Student: The target is small ribosomal subunit protein uS10, from the Terrabacteria group.

Target sequence: MADKKMRITLRAYDHKLIDQTAEQIVTVAKKSGARVSGPIPLPTKKEIVTILRAVHKYKDSREQFEQRTHKRLIDVEATPKIVEVLTRLDLPAGVEVKVKQS

Starting minibinder: SEYEGFILTEEEREEVLELVDEYLEKAKRMKISEERRERIYRTLVEMKREFLRAIEEGDHAEQVRVVKRIDAFINRNFYQ

Backbone model:
């Protein structure tokens, strides 16, 4: 528990939402006395989502969407207090959070 | 420095490299002028080389700085 850090990985499709969430995490962690590094953006991943639309029995229609996955990394000092504070955050739907201890 | 003490893991570095390679292939197929396509491709290659150099030199702060530049470049050129 002593000098461990946790790495918080955020993923979202919404650029503004992920940045707001990253700022919220950093702010709350700093106010709780934790050392914080980041947020660090990893390169945006482009995903192609194909949707099939059947409008005629002899014709398929396809529509392709580009979906951008934004990713942010945050390092926070891993203390029981910080873990509890971050676990209680009301994070918005649409931001996926993964935590790894390093 | 705002990146002091931040060390990308091996998995994170590999993810960056894989993504850059994907964008290099995508650049070849962009429907833009040949001159701009080549410029985007060349810039991605250069940033990949910078990232690999920073890894080889163990310069963690530079690794993070290059990744940030790569992300900004990708968003500017592939998602307009």
């Amino acid at each position: 528990m002593a000098d461990k850090k946790m790495r918080i990985t955020l993923r979202a499709y919404d650029h503004k939402l992920i940045d707001q969430t990253a700022e919220q995490i950093v702010t709350v962690a700093k106010k709780s006395g934790a050392r914080v590094s980041g947020p660090i953006p990893l390169p945006t991943k482009k995903e192609i989502v194909t949707i099939l639309r059947a409008v005629h029995k002899y014709k398929d229609s396809r529509e392709q969407f580009e979906q951008r996955t934004h990713k942010r990394l945050i390092d926070v000092e891993a203390t029981p207090k910080i873990v509890e504070v971050l676990t209680r955050l009301d994070l918005p739907a649409g931001v996926e959070v993964k935590v790894k201890q390093s | 420095s705002e990146y002091e003490g931040f060390i990308l893991t091996e998995e994170e570095r590999e993810e960056v490299l894989e993504l850059v390679d994907e964008y290099l292939e995508k650049a070849k197929r962009m429907k833009i002028s040949e001159e701009r396509r080549e410029r985007i491709y060349r810039t991605l290659v250069e940033m990949k080389r910078e990232f690999l150099r920073a890894i080889e030199e163990g310069d963690h702060a530079e690794q993070v700085r290059v990744v940030k530049r790569i992300d900004a470049f990708i968003n500017r050129n592939f998602y307009q």

Every structure and every effect on binding here is a computational prediction, not a measurement.

The first trial is Phe6→Tyr, at a binder loop residue resting against the target's Arg7, Ser37, Ile40, Leu73 and Asp75. Is complex formation favoured or disfavoured?

Tutor: Disfavoured, in the prediction. Tyr6 cannot be placed reliably, so its contacts are unknown. This partly greasy patch may not accommodate the added hydroxyl.

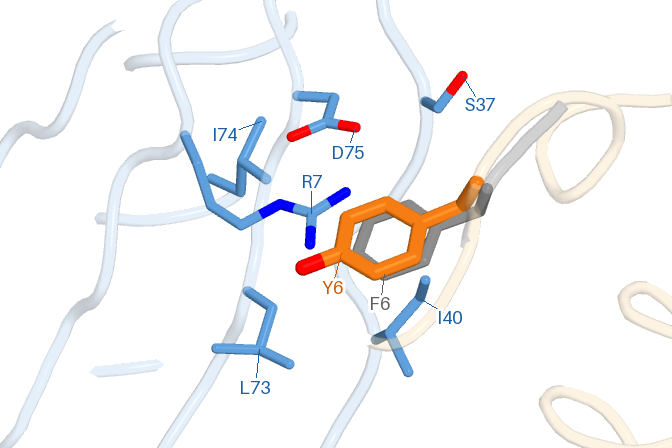
Phe6→Tyr, with the old side chain gray, the new one orange, and target residues, including Arg7, Ile40 and Leu73, blue. The close-ups each come from a single predicted structure, whose polar contacts are dashed; a bond that most other predictions lack is treated as absent in the text.

Student: Binder loop residue Gly5 just grazes target Lys5. How does Gly5→Phe alter the interaction?

Tutor: The predicted interaction is diminished. The ring only brushes target Lys5, Arg35, Ser37 and Asp75, while binder Val16 and Asp71 lose contacts along target Leu42 to Thr44. The loop may need glycine's flexibility.

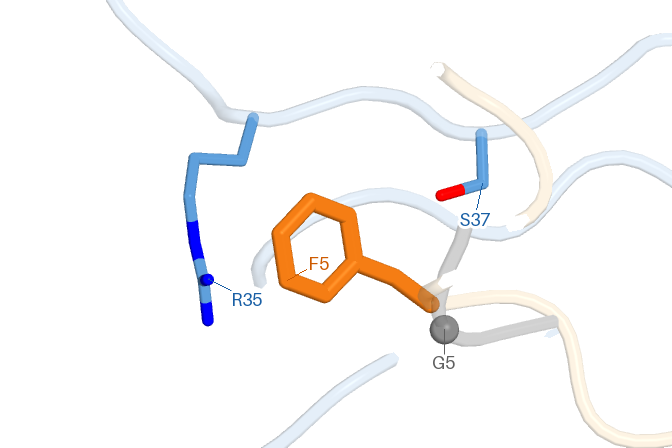
Gly5→Phe beside target Arg35 and Ser37.

Student: Glu15, in the binder's first helix, forms a salt bridge with target Lys71. Does Glu15→Lys enhance binding?

Tutor: No, it sharply reduces predicted binding. The new lysine's placement is uncertain, but the charge reversal probably turns attraction to Lys71 into repulsion.

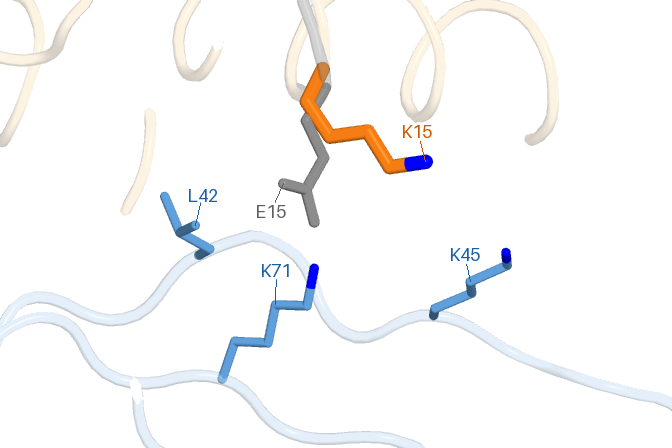
Glu15→Lys with target Leu42, Lys45 and Lys71.

Student: Asn75, in the binder's third helix, hydrogen-bonds to target Thr44. What verdict would you give Asn75→Met?

Tutor: Neutral; modelled binding is flat, so the parent sequence stays. Methionine lies against target Thr44 and His70, perhaps making up for the lost bond.

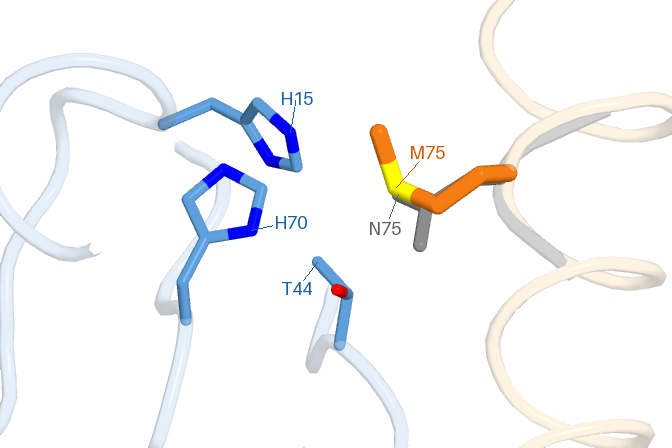
Asn75→Met near target Thr44 and His70.

Student: Binder loop residue Glu2 lightly touches target Gly38. Would Glu2→Asp strengthen the grip?

Tutor: No, computed binding stays roughly where it was. Asp2 keeps the charge and forms a backbone-to-backbone hydrogen bond with Gly38, which apparently adds little.

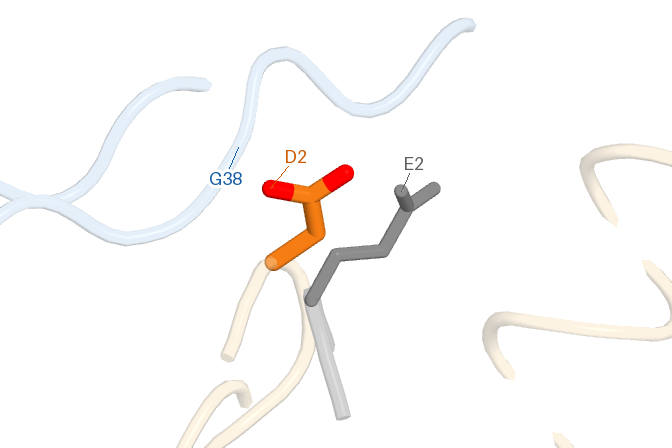
Glu2→Asp beside target Gly38.

Student: Tyr23, in the binder's first helix, hydrogen-bonds to the backbone of target Thr44 and Lys46. Is binding preserved, improved or reduced following Tyr23→Leu?

Tutor: Preserved, as modelled. Leucine makes no lasting target contact, but binder Asn75 gains a hydrogen bond to target Arg68, which may compensate.

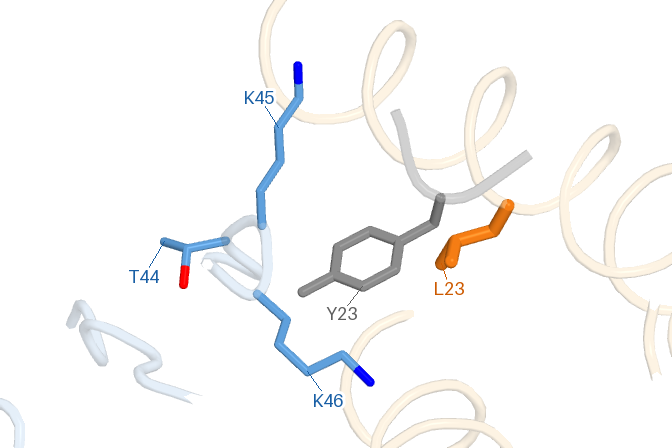
Tyr23→Leu with target Thr44, Lys45 and Lys46.

Student: Glu46, in the binder's second helix, has no stable contact with the target. Does Glu46→Asp favour or disfavour complex formation?

Tutor: Neither; formation is predicted to be unaffected. Aspartate also stays off the interface, which probably explains it.

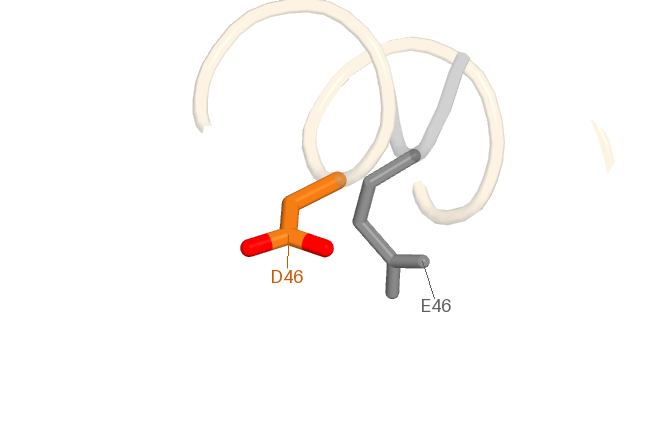
Glu46→Asp, with no target residue close enough to draw.

Student: Asp71, in the binder's third helix, lies against target Pro41, Leu42 and Pro43 and hydrogen-bonds to Thr44's backbone and side chain. How does Asp71→Met alter the interaction?

Tutor: The modelled interaction is diminished. Methionine keeps the packing but loses both bonds, and binder Tyr23 loses its bond to Thr44 too. This spot seems to suit a short polar side chain.

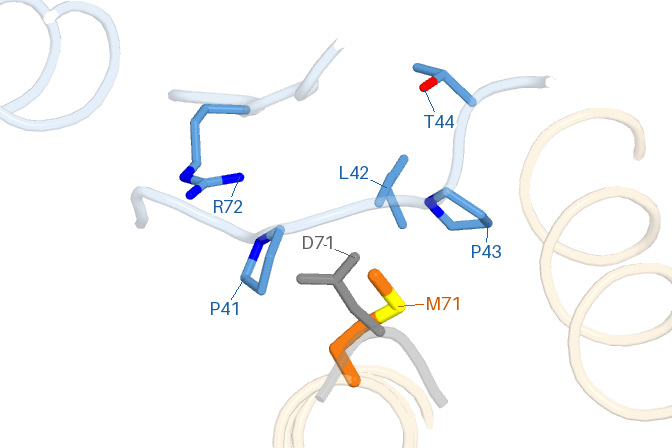
Asp71→Met against target Pro41, Leu42, Pro43 and Thr44.

Student: Binder loop residue Tyr3 leans on target Ile40. Does Tyr3→Val enhance binding?

Tutor: No, expected binding is essentially unaltered. The smaller valine loses steady contact with the target, suggesting the ring is dispensable.

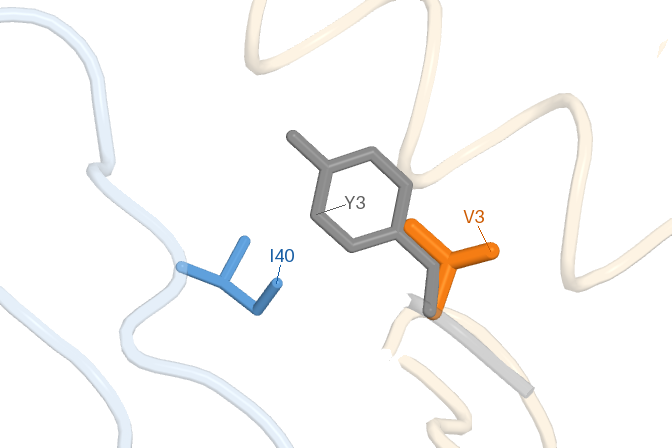
Tyr3→Val near target Ile40.

Student: Leu19, in the binder's first helix, sits against target Pro43 and Lys45. What is your verdict on Leu19→Ile?

Tutor: Favourable; predicted binding goes up, and Ile19 joins the parent sequence. It touches the same two residues, so the contacts don't explain the gain. Branching nearer the backbone may simply fit better.

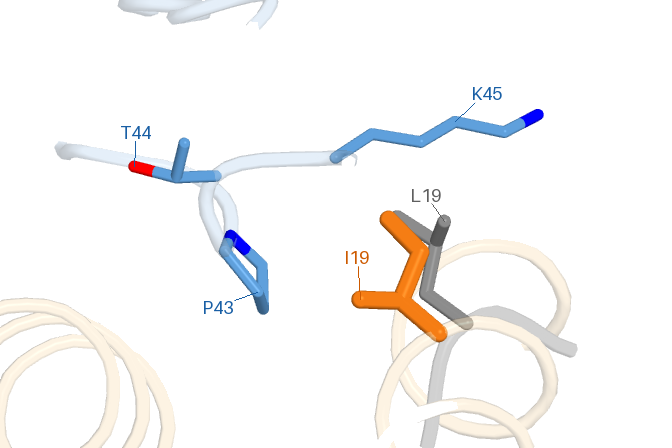
Leu19→Ile against target Pro43, Thr44 and Lys45.

Student: Would Asp71→Leu strengthen this new parent's grip? It replaces the binder aspartate that meets target Pro41 to Pro43 and bonds to Thr44.

Tutor: No, it greatly weakens the predicted grip. Leucine touches only Pro41 and Pro43, and binder positions 23, 71 and 75 all lose hydrogen bonds to Thr44. As with methionine, a greasy group seems ill suited to this polar site.

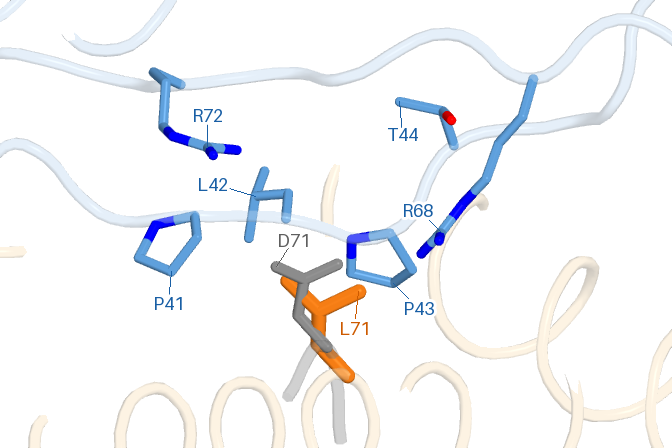
Asp71→Leu with target Pro41 to Thr44, Arg68 and Arg72.

Student: Binder loop residue Leu8 only skims target Arg7, Leu42 and Leu73. Is binding preserved, improved or reduced following Leu8→Val?

Tutor: Reduced, by the prediction. The shorter valine has no persistent target contact. Leucine's light touches may matter, or it may support the loop's shape.

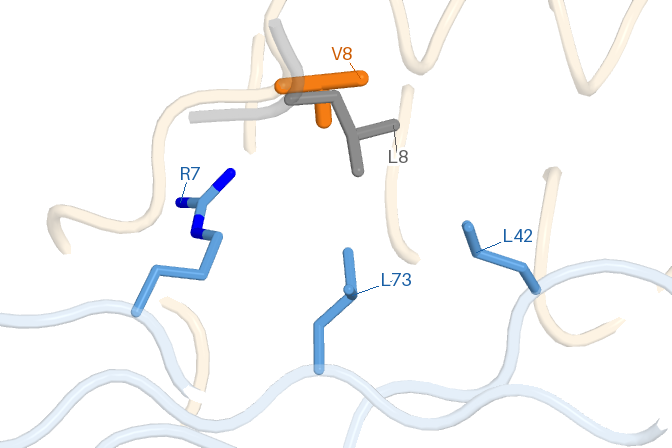
Leu8→Val near target Arg7, Leu42 and Leu73.

Student: Binder Ile19 rests on target Pro43 and Lys45. Is complex formation favoured or disfavoured by Ile19→Tyr?

Tutor: Strongly disfavoured, as computed. Tyrosine meets target Pro43 and Thr44, while binder Tyr23, Ile70 and Asp71 lose contacts with target Thr44, Pro43 and Leu42, respectively. The ring probably crowds a space that fits leucine or isoleucine.

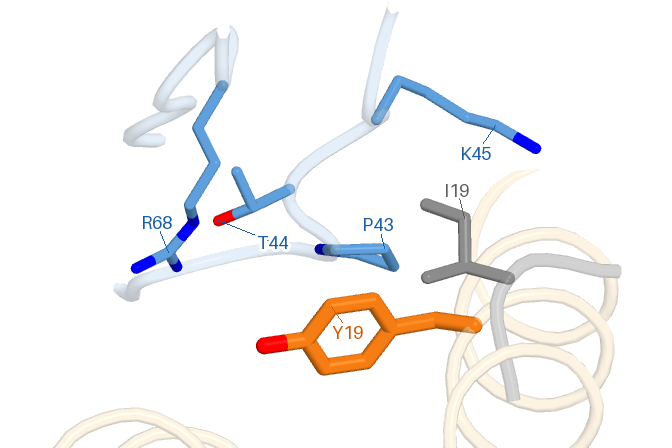
Ile19→Tyr with target Pro43, Thr44, Lys45 and Arg68.

Student: Phe78, in the binder's tail, holds no steady contact with the target. How does Phe78→Asn alter the interaction?

Tutor: The predicted interaction is enhanced, and Asn78 enters the parent sequence. It hydrogen-bonds to target Arg68, and binder Glu22 gains a salt bridge to target Lys45, though binder Lys26 and Tyr79 lose some packing. The amide likely helps by offering arginine an oxygen that phenylalanine lacks.

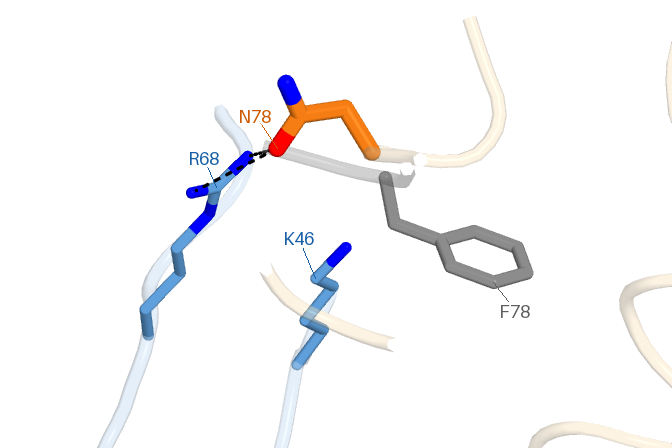
Phe78→Asn beside target Lys46 and Arg68.

Student: Binder Asn75 still hydrogen-bonds to target Thr44. Does Asn75→Asp enhance binding?

Tutor: No, modelled binding is about the same. Asp75 makes no lasting contact, and binder Asp71 also loses its bonds to Thr44. Those bonds alone therefore may not explain the cost of replacing Asp71.

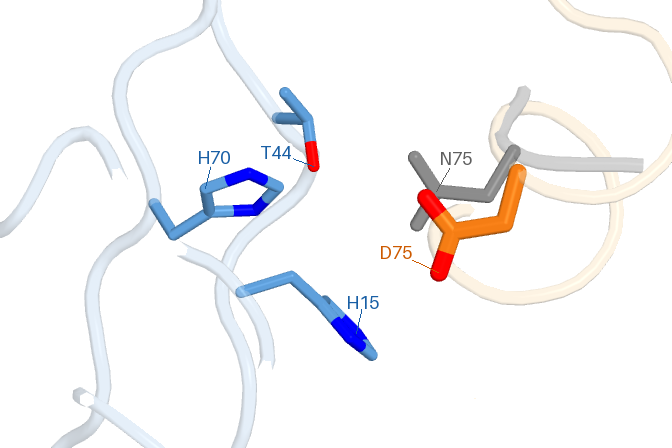
Asn75→Asp near target Thr44 and His70.

Student: Glu56, in the binder's second helix, sits off the interface. What verdict does Glu56→Arg get?

Tutor: Neutral; expected binding is flat. Arginine doesn't engage the target either, so this charge reversal presumably has no pairing there to disrupt.

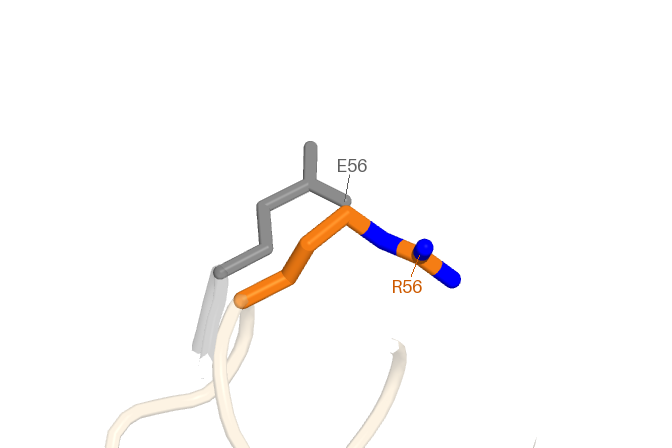
Glu56→Arg, with no target residue near enough to show.

Student: Lys26, in the binder's first helix, hydrogen-bonds to the backbone of target Lys46. Would Lys26→Met strengthen the grip?

Tutor: No, predicted binding stays about level, and Lys26 is kept. Methionine lies against Lys46, apparently an even trade of a hydrogen bond for packing.

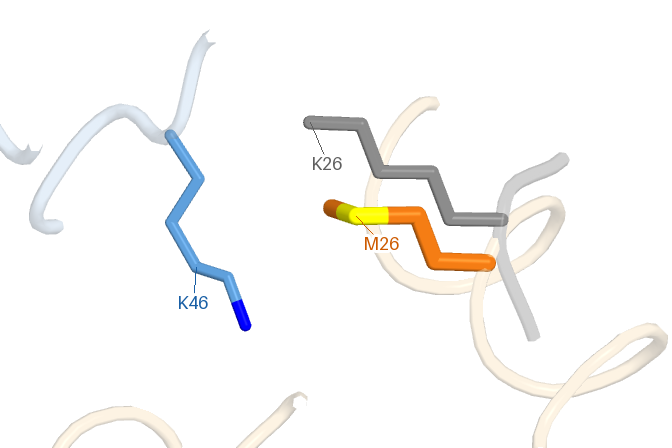
Lys26→Met beside target Lys46.

Student: Which design is best overall?

Tutor: The one carrying Leu19→Ile and Phe78→Asn. Its predicted binding is far better than the starting design's, and its interface is modelled with confidence.

Final sequence: SEYEGFILTEEEREEVLEIVDEYLEKAKRMKISEERRERIYRTLVEMKREFLRAIEEGDHAEQVRVVKRIDAFINRNNYQ

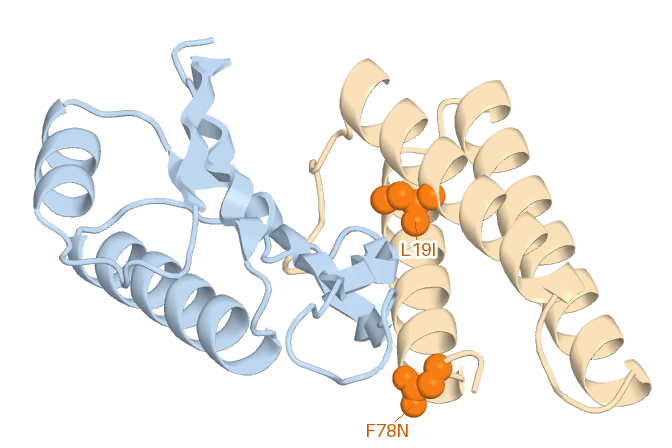
The final complex, with the target pale blue, the binder pale orange, and the changed side chains, Ile19 and Asn78, as orange spheres.

Student: What does this target want from a binder?

Tutor: The predictions favour compact hydrophobic side chains along target Ile40 to Pro43, supplied by binder Val16, Ile19, Val64, Val67 and Ile70. Of these, only position 19 is varied, and there isoleucine beats leucine. The binder's early loop does best keeping Gly5, Leu8 and the plain aromatic ring of Phe6.

Around that core, they favour polar partners: binder Glu15 for target Lys71, Asp71 for target Thr44, and Asn78 for target Arg68. Binder Glu12 and Glu22 also pair with target Arg7 and Lys45, though no trial tests them. Binder positions 2, 3, 23, 26, 46, 56 and 75 tolerate the changes tried.

For predicted binding, avoid above all a positive charge at binder position 15, a bulky ring at 19 and a greasy side chain at 71.